# Side-chain changes in a minibinder against a rhodanese domain

A cysteine sits where a strand gives way to a loop in the target, a rhodanese domain-containing protein from a Marinimicrobia bacterium. A 63-residue minibinder, two helices joined by a loop, is modeled against this cysteine and the largely hydrophobic surface beside it. All structures here are computed, so every effect on binding is a prediction rather than a measurement.

Target sequence, possibly one domain of the protein: MFKKKAYFKCISITEAKAVIKSKNAAFVDIRDESSFSNSHIPNAIHLTKNNMDSFLKNKNKYDHLIVYCYHGILSRDAAEFFIKQGFKNVYSLNGGFSEYAQTQTELQRNNEAKEIL

Starting binder: MSEEEENRRLIRLFERFLKAAQAFDRPEGSEASMRASQETVRAMNEFPAELRRQRRRERRRQQ

Predicted starting complex, target first:
């Protein structure tokens, strides 16, 4: 029987909220600098060419990495790369930042409705 | 090519993949991301292909 290598998981926003509560868990944002500076998931690590080497050398600092891009597709290739580099538990966020931001907008609308009398 | 050299090459390809991916993966598919160059498309394809090649080499070494 052929051996199965460790592999990343694709997870929802709801699942990601649970994972991020784990010890040594972090979001990793692989989007461009402009998108990250405009808005990003709180406390996300922005992975860039400038910090790539340091981030990879410190892989043992993390028990869980949730990787996201804007739409949730390209982060799958990134997650596979992190698995190859030896990170422990790696996840790709389904729907990416786009779905996260939409969820936050819905929460804001609900809060405003409550405050209207 | 040594394993260390293969890994450095993979990291360089990943960096190029990220740059190319950032041109495509934008809110609402911006106009810039809709007009990808051949270099951008090539960079987006080369990284996953190299990753698959390295996995195949690892499997063969384990046999």
């Amino acid at each position: 029987m052929f051996k199965k290598k460790a592999y990343f998981k694709c997870i929802s926003i709801t699942e990601a909220k649970a994972v991020i509560k784990s010890k040594n868990a972090a979001f990793v944002d692989i989007r461009d600098e402009s998108s990250f500076s405009n808005s990003h998931i709180p406390n996300a690590i922005h992975l860039t060419k400038n910090n790539m080497d340091s981030f990879l050398k410190n892989k043992n600092k993390y028990d869980h990495l949730i990787v996201y891009c804007y739409h949730g597709i390209l982060s799958r290739d990134a997650a596979e790369f992190f698995i190859k580099q030896g990170f422990k538990n790696v996840y790709s966020l389904n729907g990416g930042f786009s779905e996260y931001a939409q969820t936050q907008t819905e929460l804001q609308r609900n809060n405003e409705a409550k405050e209207i009398l | 090519m040594s394993e260390e050299e293969e890994n450095r090459r993979l990291i360089r390809l990943f960096e190029r993949f990220l740059k190319a991916a950032q041109a495509f993966d934008r809110p609402e598919g911006s106009e810039a991301s809709m007009r990808a160059s051949q270099e951008t498309v090539r960079a987006m394809n080369e990284f996953p292909a190299e990753l698959r090649r390295q996995r195949r080499r690892e499997r063969r070494r384990q046999q």

Each candidate is made from, and compared with, the best design so far. Only changes that bring a predicted gain are carried forward.

## Arginines in the second helix and loop

The first candidate changes R to Y at position 59, where the binder's second helix holds a positive charge near target K5. Predicted binding is essentially unchanged. The tyrosine finds no lasting partner, and the repulsion it removes probably costs little.

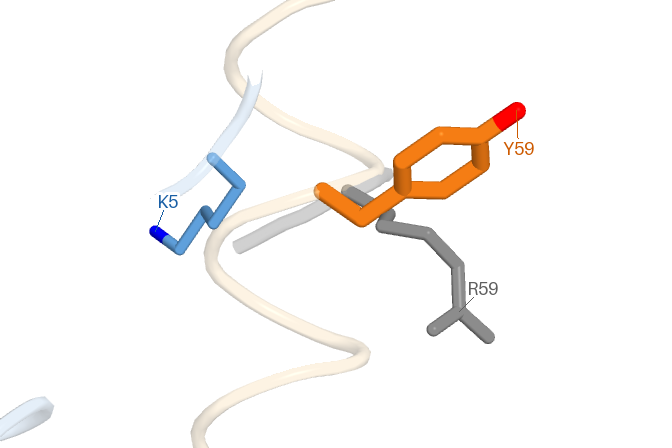
R to Y at position 59 near target K5, with the old side chain in gray, the new one in orange and the target in blue. Dashes in these pictures mark polar contacts in a single prediction; some don't hold up in repeat predictions, and the text doesn't count them.

In the binder's loop, R to K at position 26 replaces a residue that forms a salt bridge with target D32 and a backbone hydrogen bond to target H71. The prediction stays level. Lysine keeps both interactions, suggesting that either positive side chain serves.

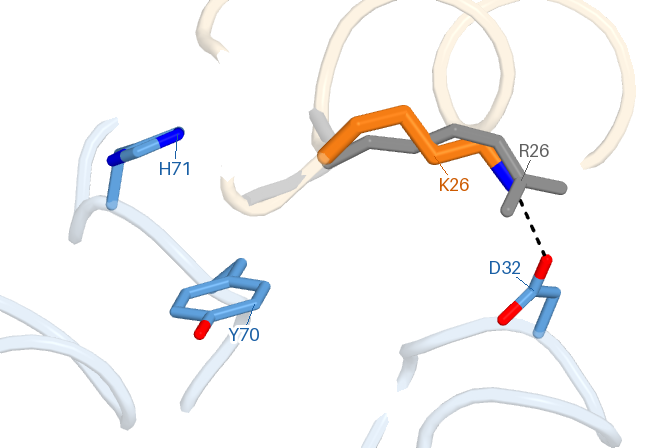
R to K at position 26, with target D32, Y70 and H71.

## The helix faces over target L74 and F81

M to I at position 44 alters a second-helix residue that rests against target L74. The result is a predicted gain, and I44 is carried forward. Isoleucine only grazes that leucine, so the contacts do not explain the improvement.

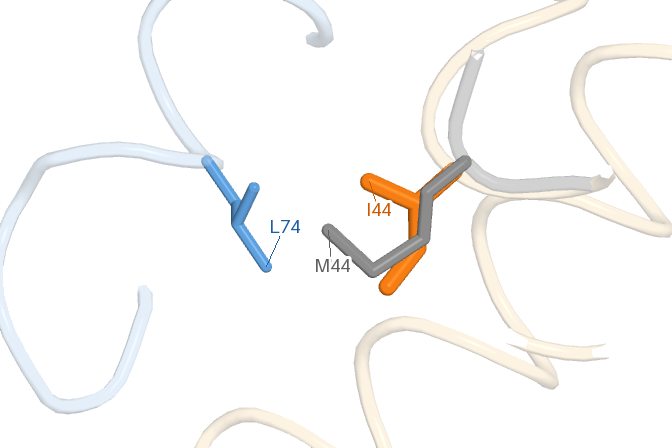
M to I at position 44, beside target L74.

The next candidate pairs E to R at position 15, in the first helix against target M52, with F to P at position 47, in the second helix against target D77 and F81. Together they give a predicted loss. The arginine still meets target M52, and adds a salt bridge to target D53 and a hydrogen bond to the backbone of target K49, while the proline has no stable contact. Losing the ring, or straining the helix, may outweigh the new polar bonds, though the two changes are not separated.

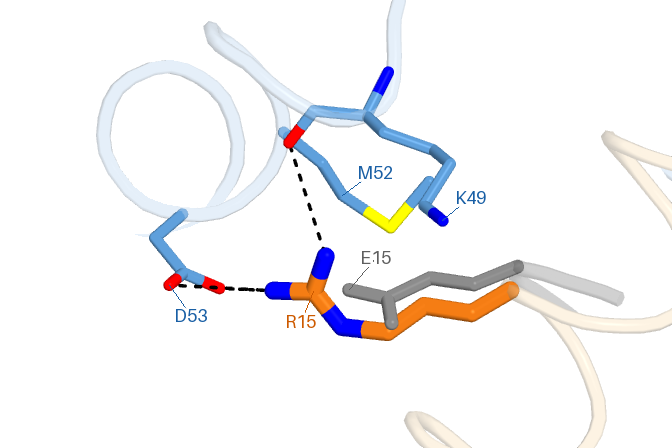
E to R at position 15, with target K49, M52 and D53.

F to A at position 47, made alone, puts a methyl group in place of the side chain lying on target D77 and F81. A large predicted loss follows. Alanine makes no lasting contact, the binder shifts, and its L51 leaves target E80 and K84. Since alanine suits helices, the missing aromatic packing is the likely cause.

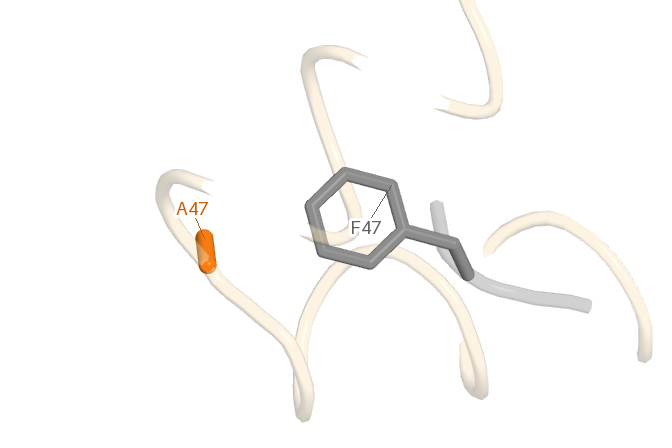
F to A at position 47, with the old binder superimposed on the new pose.

In the first helix, F to Y at position 14 adds a hydroxyl to a ring surrounded by target L47, M52, A78, F81 and F82. The predicted loss is large. Tyrosine keeps part of this packing but loses target L47 and F82. The nonpolar pocket probably offers the hydroxyl neither room nor a hydrogen-bond partner.

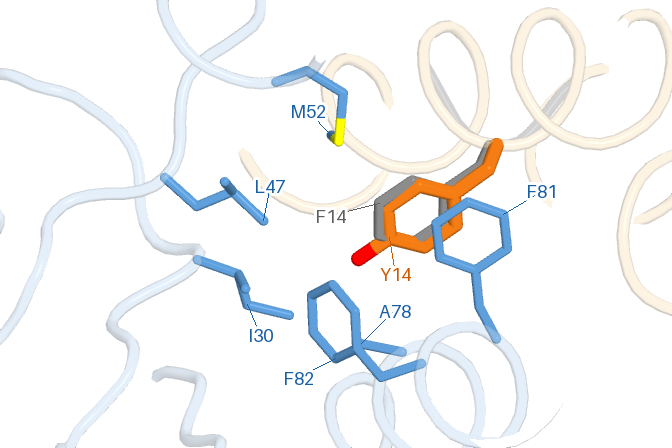
F to Y at position 14, among target I30, L47, M52, A78, F81 and F82.

## The loop beside target C69 and Y70

D to E at position 25 lengthens a binder loop residue that touches target C69, Y70 and L74, and hydrogen bonds to the target backbone at Y70 and H71 and to that histidine's side chain. This brings a predicted loss. Glutamate retains only packing against target Y70, and binder R26 loses its salt bridge. The charge is the same, so the extra methylene seems to misplace the carboxylate.

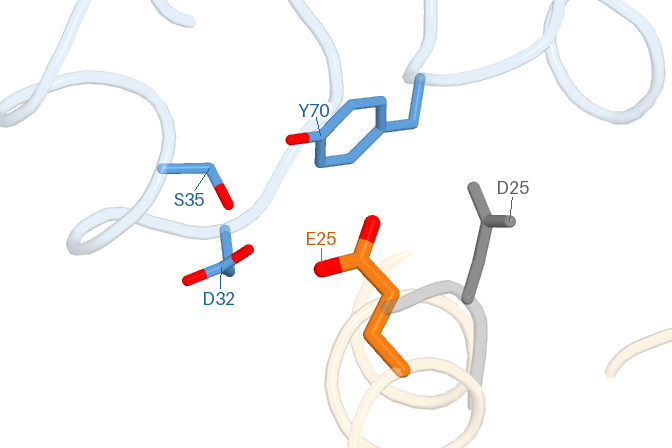
D to E at position 25, with target D32, S35 and Y70 and the old binder superimposed on the new pose.

P to F at position 27 swaps the loop proline lying against target Y70 for an aromatic residue. The candidate shows a predicted loss. The new ring does not settle on the target, and binder D25 loses a hydrogen bond to target H71. Proline's rigidity may help shape the loop.

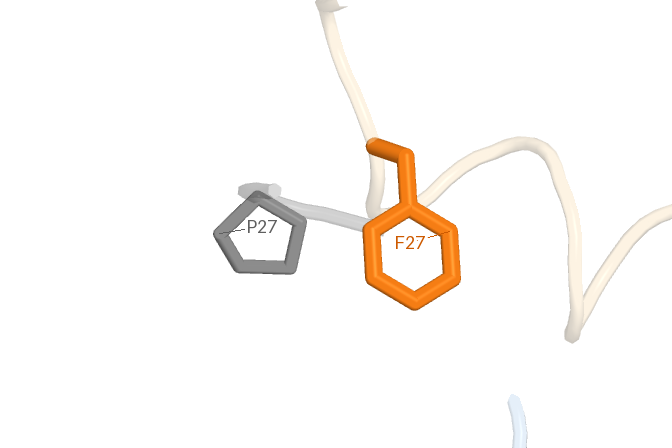
P to F at position 27 of the binder.

P to W at position 27 places a still larger ring where proline meets target Y70. It too gives a predicted loss. Although binder E28 now touches target H71, tryptophan finds no steady partner and the same D25 hydrogen bond disappears. Aromatic bulk appears to be a poor substitute for a compact, constrained residue here.

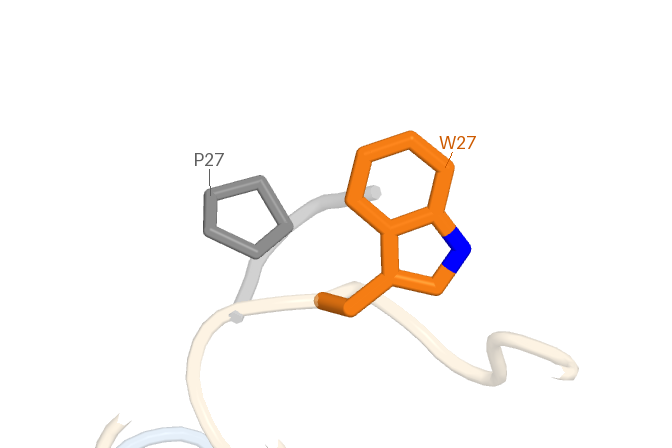
P to W at position 27 of the binder.

## The helices along target M52, L74 and F81

One candidate combines E to A at position 15, which lies on target M52, with I to V at position 44, which brushes target L74. The pair produces a predicted loss. Alanine hardly reaches the methionine, valine has no stable contact, and binder D25 again loses a hydrogen bond to target H71. Shorter side chains plausibly loosen the interface, but neither change can be blamed alone.

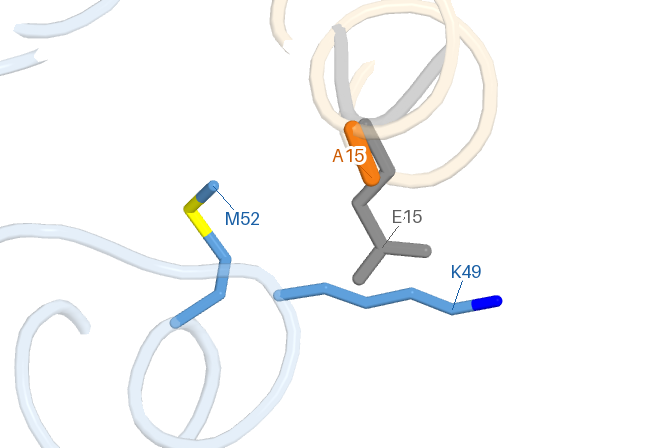
E to A at position 15, with target K49 and M52.

I to F at position 11 enlarges a first-helix residue in contact with target L56, F81 and Q85. The predicted effect is neutral. Phenylalanine lies against target M52 and L56, while binder E15 loses its contact with that methionine, which looks like an even trade.

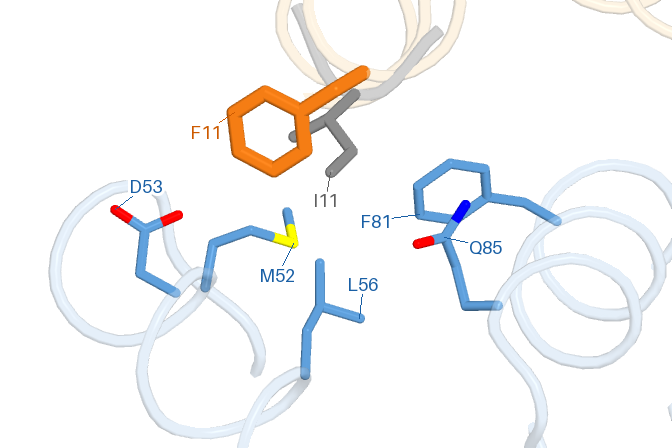
I to F at position 11, with target M52, D53, L56, F81 and Q85.

I to P at position 11 replaces the same isoleucine against target L56, F81 and Q85. Here the outcome is a large predicted loss. Proline reaches only target F81, and binder N7 loses its hydrogen bond to target Q85. Proline offers less hydrophobic surface than isoleucine or phenylalanine and, lacking an amide hydrogen, may also distort the helix.

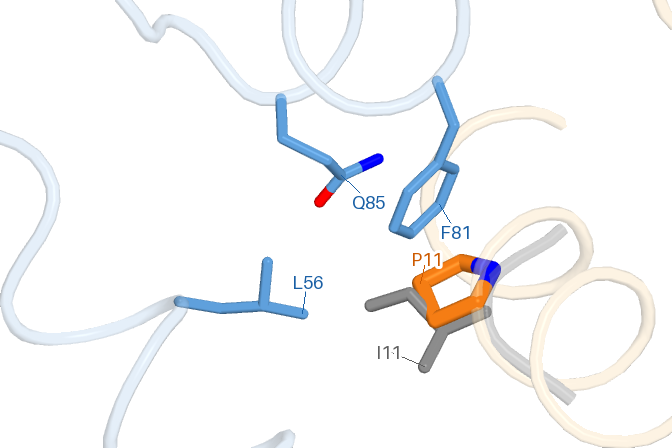
I to P at position 11, with target L56, F81 and Q85.

One helical turn along, E to P at position 15 replaces the glutamate resting on target M52. This yields a predicted gain, and P15 joins I44 in the best design so far. Proline keeps the contact, binder L18 also reaches target M52, and binder I44 settles against target L74. Binder Q22 gains a hydrogen bond to the backbone of target L47, while binder I11 leaves target L56. A small adjustment of the helix may seat these neighbors better.

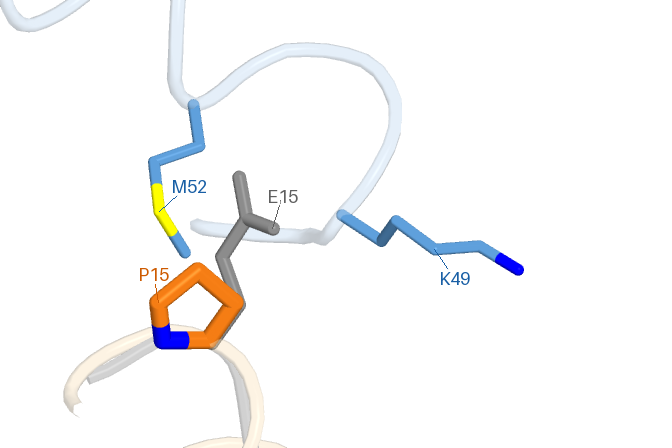
E to P at position 15, with target K49 and M52.

F to Q at position 47 exchanges the ring on target D77 and F81 for a flexible polar side chain. The change causes a large predicted loss. Glutamine holds no steady contact, and the contacts just gained by binder L18 and Q22 vanish. As with alanine, the likely deficit is a broad nonpolar face against target F81.

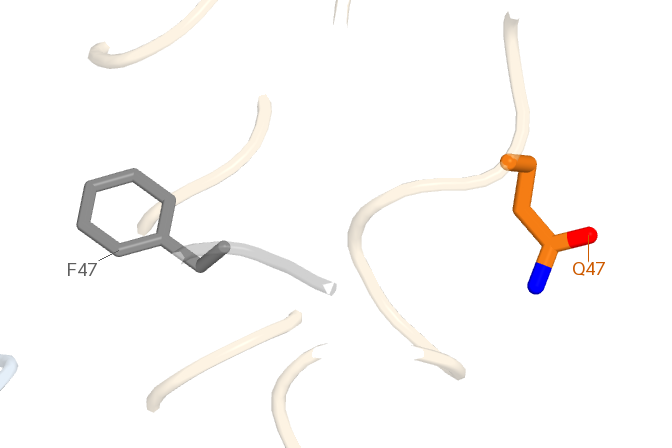
F to Q at position 47, with the old binder superimposed on the new pose.

## The loop and its flanking helices

D to E at position 25 is now made with P15 present, where the aspartate touches target C69, Y70 and L74 and hydrogen bonds to the tyrosine's backbone. Once more there is a predicted loss. Glutamate preserves these contacts this time, yet binder R26 again loses its salt bridge to target D32. That shared loss suggests the longer side chain disturbs its neighbor.

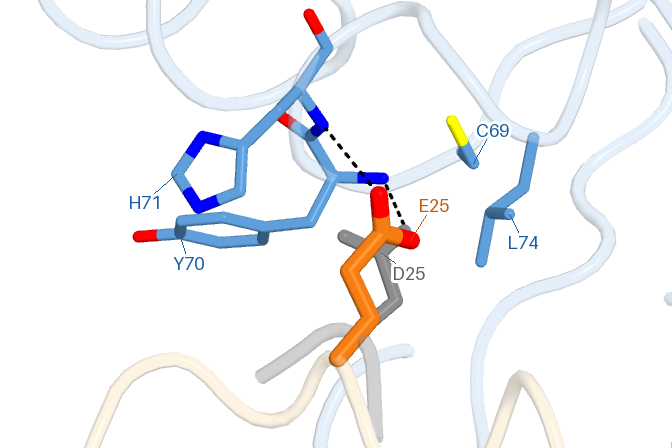
D to E at position 25, with target C69, Y70, H71 and L74.

A to L at position 21, a first-helix site that just reaches target L74, comes together with P to A at position 48, a second-helix site against target D77. The combination gives a predicted gain, and both changes are kept. Leucine packs against target I30 and L74, while alanine only skims target D77. Filling hydrophobic space and removing a helical proline could each help, but their shares are unknown.

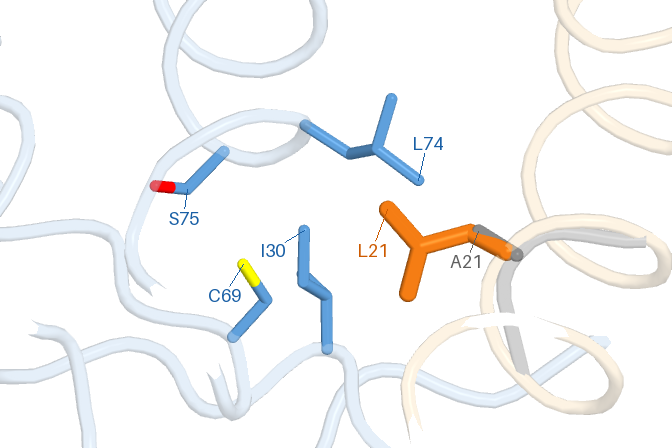
A to L at position 21, with target I30, C69, L74 and S75.

K to E at position 19 and V to I at position 41 alter one residue in each helix, neither in stable contact with the target. Predicted binding holds steady, so neither is kept. Binder L18 picks up target T48, but both new side chains stay off the interface, which probably explains the lack of effect.

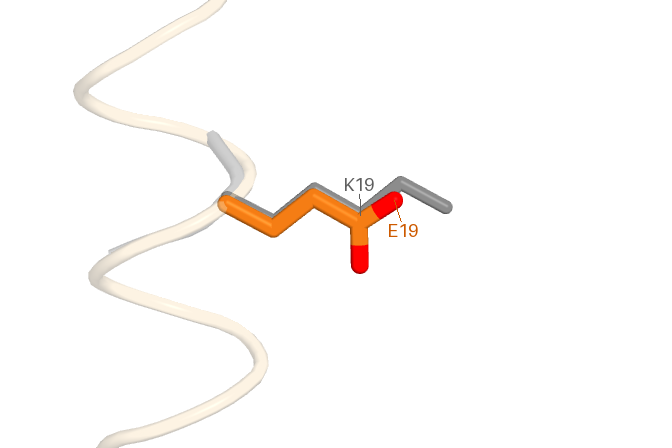
K to E at position 19 of the binder.

## The whole interface

The best design overall carries E to P at position 15, A to L at position 21, M to I at position 44 and P to A at position 48. It shows a large predicted gain over the start, and its interface is modeled with confidence.

Final binder: MSEEEENRRLIRLFPRFLKALQAFDRPEGSEASMRASQETVRAINEFAAELRRQRRRERRRQQ

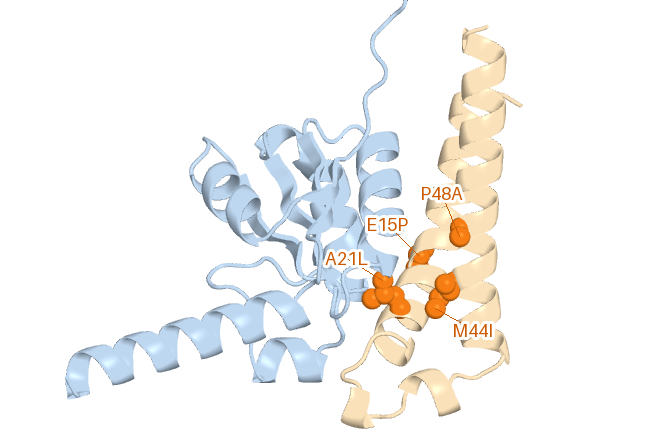
The final complex, with the target in pale blue, the binder in pale orange and the side chains that differ from the start as orange spheres.

The predictions favor a hydrophobic helical face anchored by two binder phenylalanines: F14 in the pocket of target L47, M52, A78 and F81, and F47 over target D77 and F81. Around them, they favor a bulky nonpolar residue at position 11, proline at 15, isoleucine at 44, and leucine at 21 together with alanine at 48. In the binder's loop, they favor aspartate at 25 for the target backbone at Y70 and H71, arginine or lysine at 26 for target D32, and proline at 27.

The changes to avoid in the binder, according to the models, are a hydroxyl on the ring at 14, a small or polar residue at 47, a longer acid at 25, large aromatics at 27, and alanine at 15 combined with valine at 44. Helical proline needs judging site by site, since it brings a large predicted loss at position 11 and a predicted gain one turn away at position 15.